The target was ribosomal RNA large subunit methyltransferase H from Thermovirga.

Target sequence: MKIEILTVGKPKASYVKDGLSEYLKRLKVHLPLSMKHVPDRSKRKNAEKVLEEEGKEILSTVGDEDFLVLLDVDGRLVDSVSFAAWVQKKLNETPKKLIFCVGGAYGVSEDVKRRANFLLSLSPMTFPHEMSLLILVEQLYRAVMINKGSAYHH

Starting minibinder: SREDRRRRIIAAMRARAEELRESGNEELYAIFAFLLDLLENAPFPGTFRFFFRMFIEILNEFEEERQ

Modelled complex:
């Protein structure tokens, strides 16, 4: 079983890159975690074509037994304690990959939404996708610390 | 001290967030409340900087849209 963070493109802001590096370093001590990127197509095509191509790339990395979590503001919003419990349960239940997917500039295609096993919201508002990525790794780290009985969350 | 500076920064940001709520901007208030919680509970040296920068970027974008 592995955890994968799947995102469109790579972060550009230096504070996001630095933050991701710090959280990923810490997360990998506790979880079999990796990050994967699919190409960002937003510069070369209209929104519909971008969604179609990014969707194909996303889905090509998702196997039939993988559990796909799509980050979506319209998804289920959970508090940190509930999220920690949910993550632990999915780690125990998922035979292959548990994938957290952050979409691109235009979101994700309908095909990706249909494949998603779960739509998750980590905040009450939509953030730009690279900010969402930094929030995700912070929330995953918080979940790990809660599950270990750490005082990190209060 | 560094901790005192952090507390003063958080207090100032919270005051700014309360101004947004008072002016009826509930969505932006919710964003800033979420970020303030992350900042207040930063778990290791340097992590405060990442979410402080995020807060500043969002605030700057909001102020530009109001202009």
């Amino acid at each position: 079983m592995k955890i994968e963070i799947l995102t469109v493109g790579k972060p550009k802001a230096s504070y996001v890159k630095d933050g991701l590096s710090e959280y990923l370093k810490r997360l990998k001590v506790h979880l079999p975690l990796s990050m994967k990127h699919v190409p960002d197509r937003s510069k070369r095509k209209n929104a519909e074509k971008v969604l179609e191509e990014e969707g194909k790339e996303i889905l090509s990395t998702v196997g039939d037994e993988d559990f796909l979590v799509l980050l979506d503001v319209d998804g289920r919003l959970v508090d940190s304690v509930s999220f920690a419990a949910w993550v632990q349960k999915k780690l125990n239940e998922t035979p292959k990959k548990l994938i957290f997917c952050v979409g691109g500039a235009y979101g994700v295609s309908e095909d990706v939404k249909r494949r998603a096993n779960f739509l998750l919201s980590l905040s009450p508002m939509t953030f730009p996708h690279e900010m969402s990525l930094l929030i995700l790794v912070e929330q995953l780290y918080r979940a790990v610390m809660i599950n270990k009985g750490s005082a990190y969350h209060h | 001290s560094r901790e005192d500076r952090r507390r003063r920064i958080i207090a100032a940001m919270r005051a700014r967030a309360e101004e947004l709520r008072e002016s009826g901007n509930e969505e932006l208030y919710a964003i800033f409340a979420f970020l303030l919680d992350l900042l207040e509970n930063a778990p290791f040296p340097g992590t405060f900087r990442f979410f402080f920068r995020m807060f500043i970027e969002i605030l700057n974008e909001f102020e530009e849209e109001r202009q």

All structures and binding effects described here were predicted by computation, and none was measured at the bench.

## Mutant 1

Binder F34, against target L122, S123 and I135, became proline. L38K changed a contact with target E138, and P43W a loop contact with target Y141 and Y152. The mutant ranked far lower than the start and was dropped. It had no reliable placement. Proline may have disrupted helix 2, though no change was isolated.

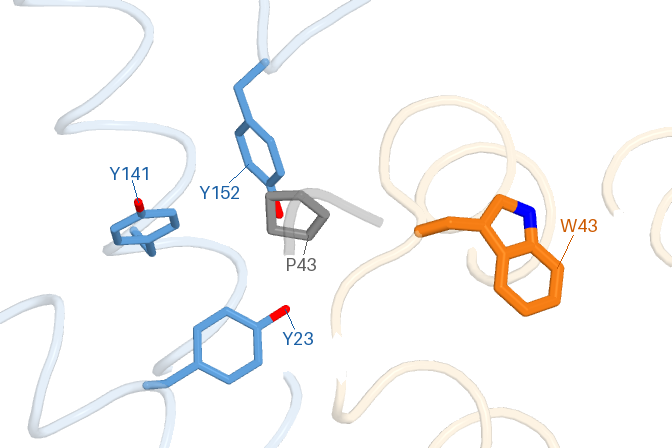
P43W overlaid on the earlier pose near target Y23, Y141 and Y152, with the old side chain gray, the new orange and target residues blue. The close-ups each come from a single predicted structure, whose polar contacts are dashed; only those that persist from model to model count as bonds in the text.

## Mutant 2

L35F changed a helix 2 leucine that grazed target F127. The calculation favored it, and it became the working design. Binder F35 now rested against F127 while binder I31 lost that contact, suggesting that the larger ring reached this target aromatic better.

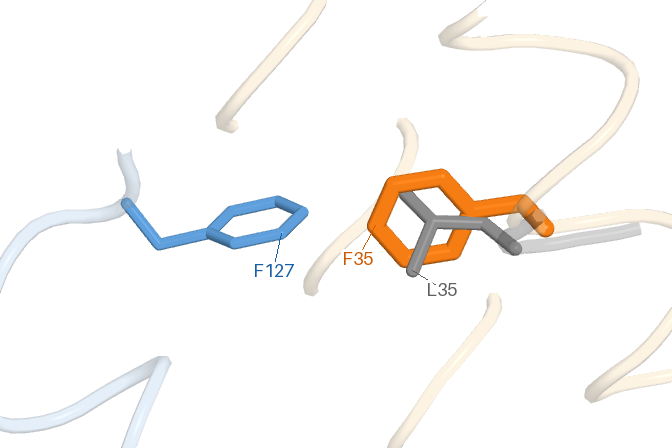
L35F beside target F127.

## Mutant 3

F44M replaced a binder loop residue lying against target Y23, R26 and Y141. It was predicted to strengthen binding and was kept. Methionine retained those partners and added target E22. Binder A42 reached target E138, and binder P43 reached target R142 and M145. A flexible chain probably let the loop settle, outweighing the loss of binder T47's hydrogen bond to target Y23 and binder F51's contact with target I135.

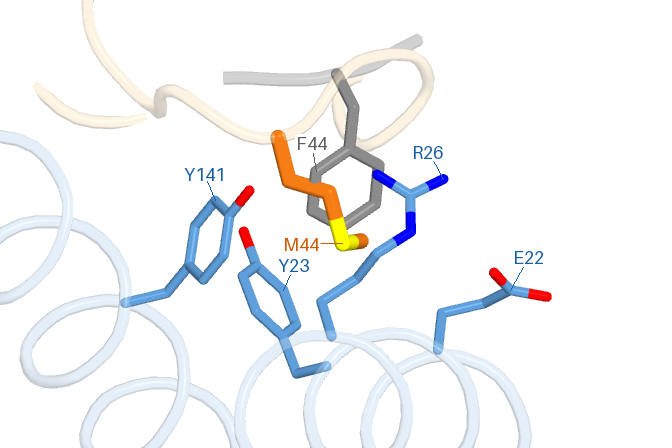
F44M among target E22, Y23, R26 and Y141.

## Mutant 4

P43E and M44N altered the loop covering target Y23, Y141 and their neighbors, while M54A shortened a helix 3 residue touching target Y15, M131, L134 and I135. The combination was strongly disfavored. No convincing complex emerged, perhaps because polar side chains suited the loop's aromatic surroundings poorly.

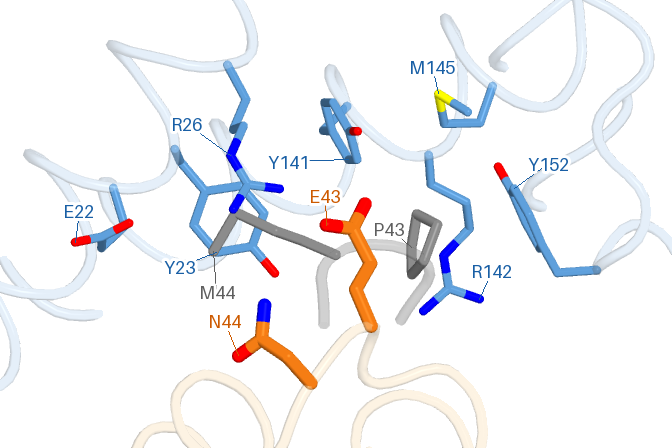
P43E and M44N overlaid on the earlier pose near target Y23, R26, Y141 and Y152.

## Mutant 5

T47Y enlarged a helix 3 residue resting on target Y23. By the model, the mutant was much less likely to bind than the working design. Its placement was uncertain, and the ring may have lacked room.

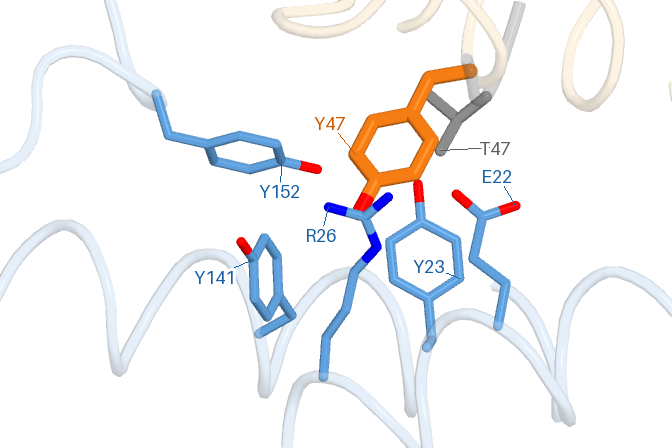
T47Y near target Y23, R26 and Y141.

## Mutant 6

F35Y, R53L and E61N changed residues that respectively touched target F127, touched Y15, and brushed P128 and M131. The mutant underperformed badly in silico. No dependable pose was found. Burying tyrosine's hydroxyl may have been costly, but the other changes could also have contributed.

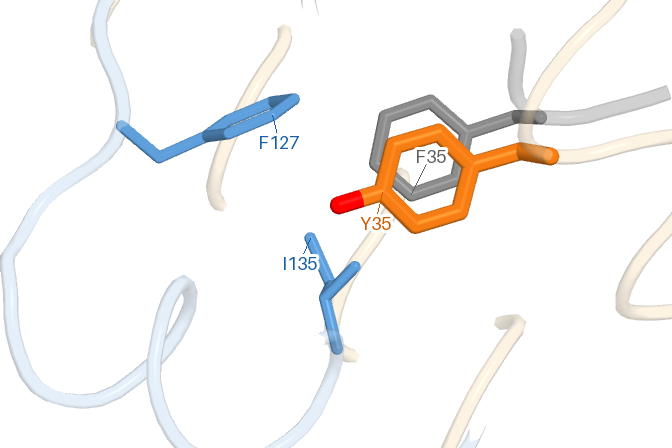
F35Y near target F127 and I135.

## Mutant 7

F35Y, facing target F127, was combined with D37E and E61K. Binder D37 had formed a salt bridge with target R142, and binder E61 had skimmed target P128 and M131. This set ranked far lower. The model could not place it reliably, and the recurrence of F35Y cast suspicion on the hydroxyl without isolating it.

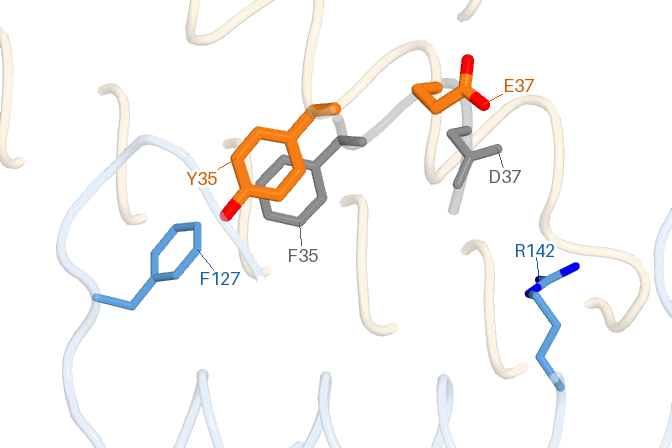
F35Y and D37E with target F127 and R142.

## Mutant 8

N41T changed a light contact with target R142 and Y152, P43E the proline against target Y141, R142, M145 and Y152, and F50V the ring over target D18, G19 and E22. Predicted binding weakened sharply. Binder T41 hydrogen-bonded to target R142, but the glutamate kept only Y152, and the valine touched G19 and L134. Lost packing probably outweighed the new bond.

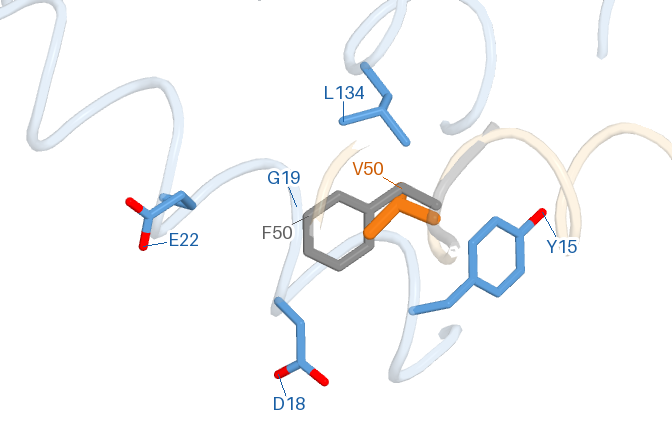
F50V near target D18, G19, E22 and L134.

## Mutant 9

R53Y replaced a helix 3 arginine lying against target Y15. The mutant ranked lower than the working design. Tyrosine kept that contact and binder E57 gained a hydrogen bond to Y15, so the contacts did not explain the decline.

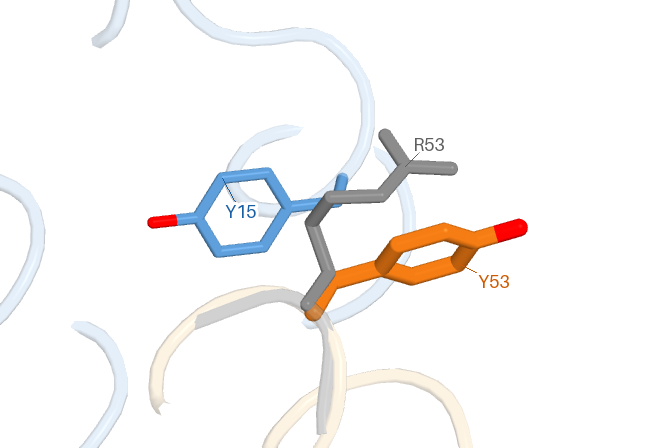
R53Y beside target Y15.

## Mutant 10

M54A, I58F and E61R all fell in helix 3. The methionine had touched target Y15, M131, L134 and I135, the isoleucine F127 and M131, and the glutamate, faintly, P128 and M131. The mutant outperformed the working design in silico and replaced it. On the target, alanine kept Y15 and M131, phenylalanine added M125 and P128, and arginine rested on P128. Fuller coverage of that target loop may have helped, though no single change could be credited.

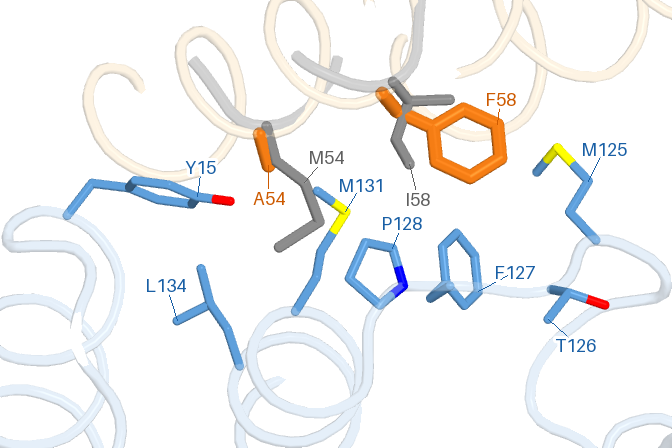
I58F and M54A with target Y15, M125, F127, P128 and M131.

## Mutant 11

F35M replaced a ring that by now only brushed target F127 and M131. The calculation strongly disfavored it. Methionine settled against M131, while binder F34 and F58 both lost target M125 and F34 gained target P124. The ring may have braced its neighbors.

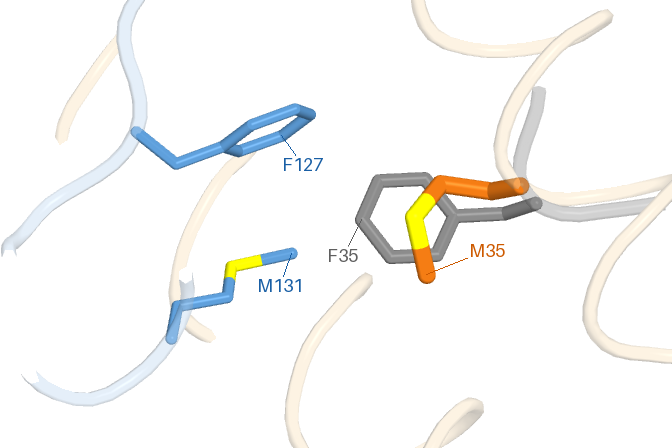
F35M near target F127 and M131.

## Mutant 12

F50V alone removed the helix 3 ring over target D18, G19 and E22. Modelled binding became far less likely. Valine touched target Y15, G19 and L134, but the binder loop lost target E138, Y141 and R142, despite a new backbone hydrogen bond from binder N41 to target Y152. A broad ring over the glycine probably kept the binder seated.

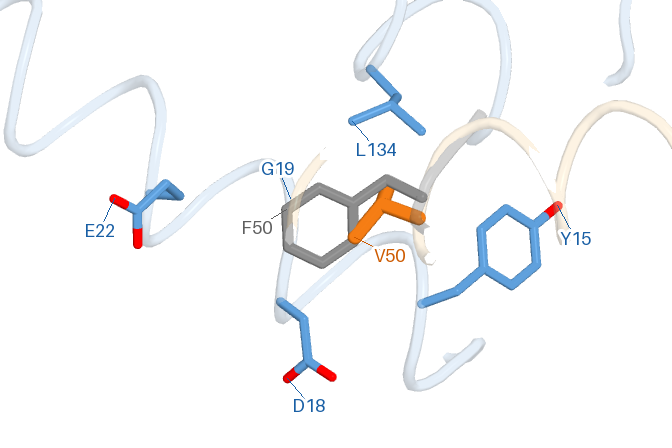
F50V with target Y15, D18, G19, E22 and L134.

## Mutant 13

A15R in helix 1 and E27N in helix 2 changed residues without lasting target contacts, while F51W enlarged a ring against target Y23, L134 and E138. The mutant ranked far lower. Tryptophan added target I135 and a hydrogen bond to Y23, but the binder loop lost target E138 and Y141. Its bulk may have unseated the loop, although it was never tested alone.

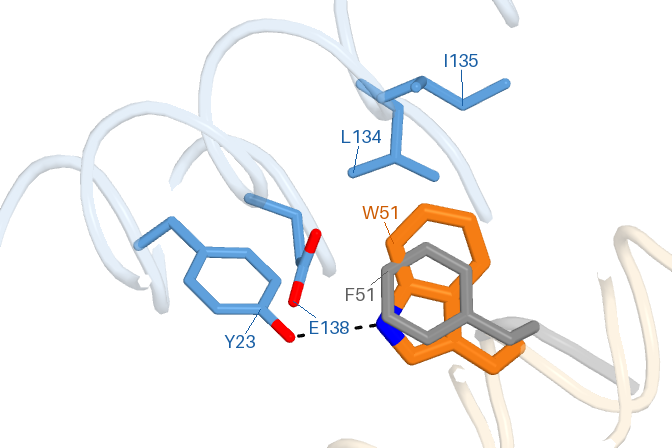
F51W among target Y23, L134, I135 and E138.

## Mutant 14

T47E put a charge where threonine had touched target Y23. It was predicted to weaken binding greatly. Glutamate hydrogen-bonded to Y23 and formed a salt bridge with target R26, yet binder A42 lost target E138, and binder P43 lost target Y141 and R142. The polar gains apparently did not repay the lost packing.

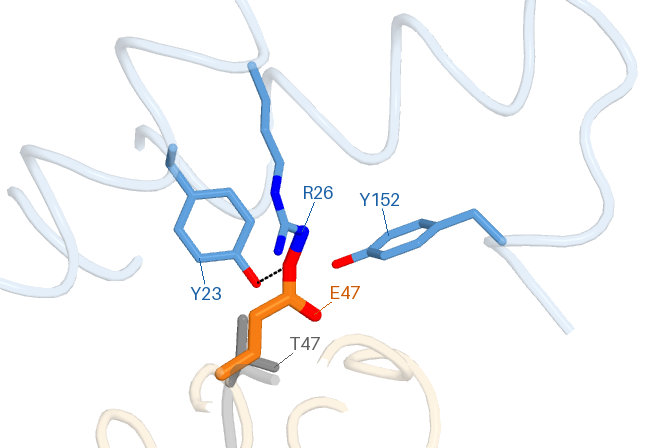
T47E with target Y23, R26 and Y152.

## Mutant 15

E27N alone changed a helix 2 residue with no persistent target partner. It underperformed the working design in silico. Asparagine found no partner either, so the interface offered no explanation.

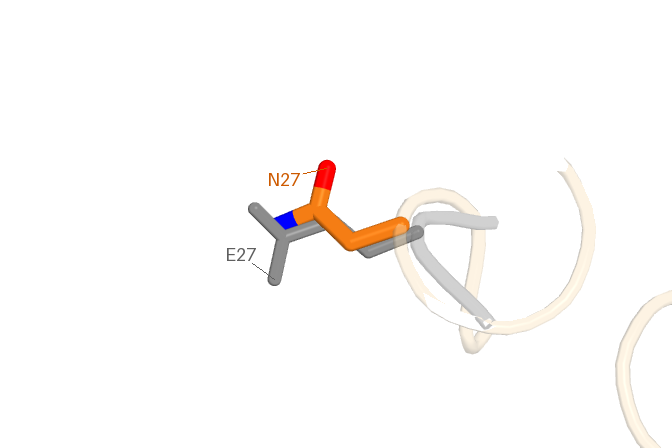
E27N, with no target residue close enough to draw.

## Mutant 16

F34A removed the helix 2 ring lying against target S123, M125, F127 and I135. The model judged binding much less likely. No trustworthy pose remained, probably because alanine left this largely hydrophobic patch unfilled.

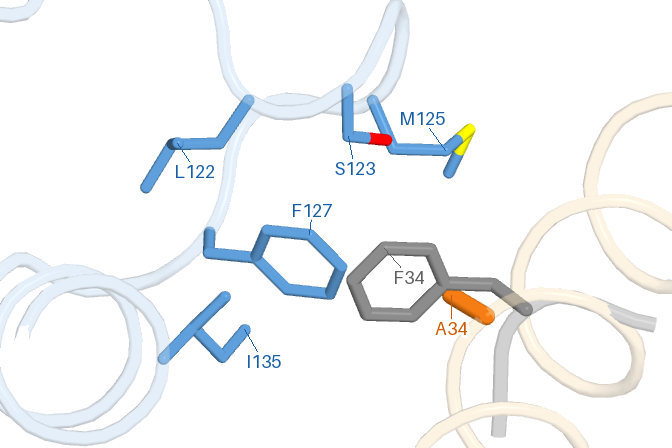
F34A near target S123, M125, F127 and I135.

## Mutant 17

F34I offered the same target patch a branched aliphatic chain. The mutant ranked far below the working design. It also lacked a reliable pose, suggesting that hydrophobicity without the ring's reach and shape was insufficient.

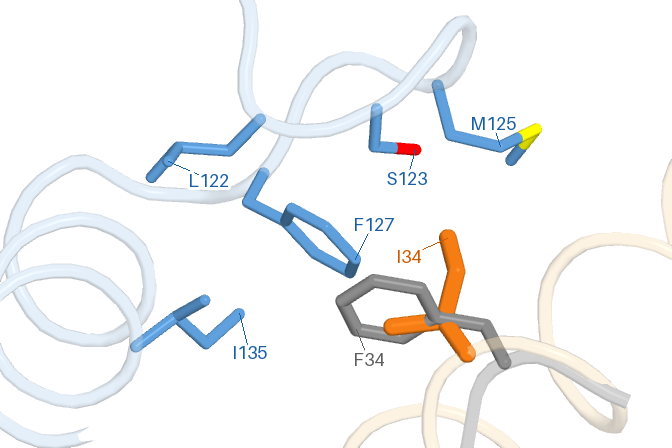
F34I near target S123, M125, F127 and I135.

## Mutant 18

I31V, L38R and T47E changed residues touching target M125, E138 and Y23, respectively. The calculation heavily disfavored the set. Arginine formed a salt bridge with target E138 and a hydrogen bond to Q139, but lay near the like charge of R142. Glutamate hydrogen-bonded to target Y23 and Y152. The binder shifted and its F34 lost target S123, M125 and F127, which likely cost more than the new bonds supplied.

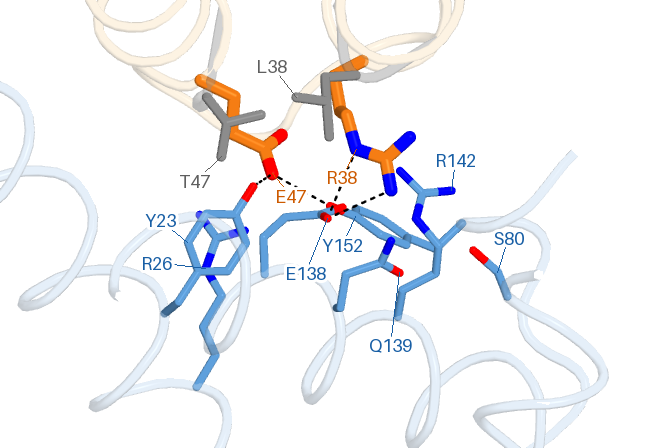
L38R and T47E with target Y23, E138, Q139, R142 and Y152.

## What the predictions favor

The best design was mutant 10, which carried L35F, F44M, M54A, I58F and E61R. It ranked far higher than the start, with a confidently predicted interface.

Final sequence: SREDRRRRIIAAMRARAEELRESGNEELYAIFAFFLDLLENAPMPGTFRFFFRAFIEFLNRFEEERQ

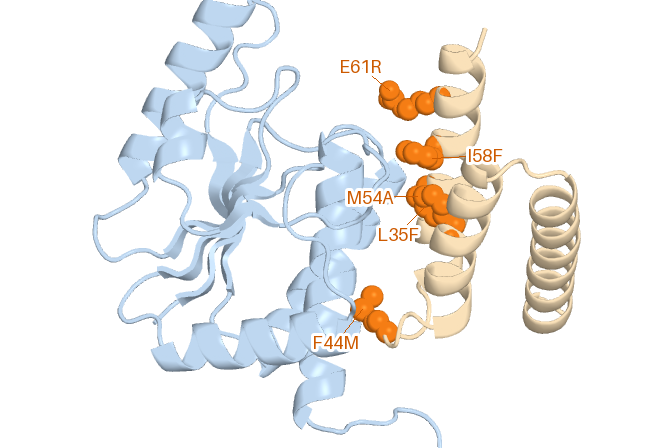
The final complex, with the target pale blue, the binder pale orange and side chains differing from the start as orange spheres.

The predictions favor a binder built around phenylalanines. Binder F34 and F58 cover target M125 and F127, with binder F35 apparently supporting them, although F58 was tested only alongside A54 and R61. Binder F50 lies over target G19, and binder F51 meets target Y23, L134 and E138. In the binder loop, proline at 43 and flexible methionine at 44 suit the surface around target Y141. The best design also keeps a small threonine at 47, leucine at 38, and D37 paired with target R142.

The calculations argue against removing the rings at binder positions 34, 35 and 50, or placing a bulky or acidic residue at 47. Polar replacements at 43 and 44, tyrosine at 35 and tryptophan at 51 are also suspect, though tested only in combinations. New hydrogen bonds and salt bridges did not improve predicted binding when packing by the binder loop or F34 was lost.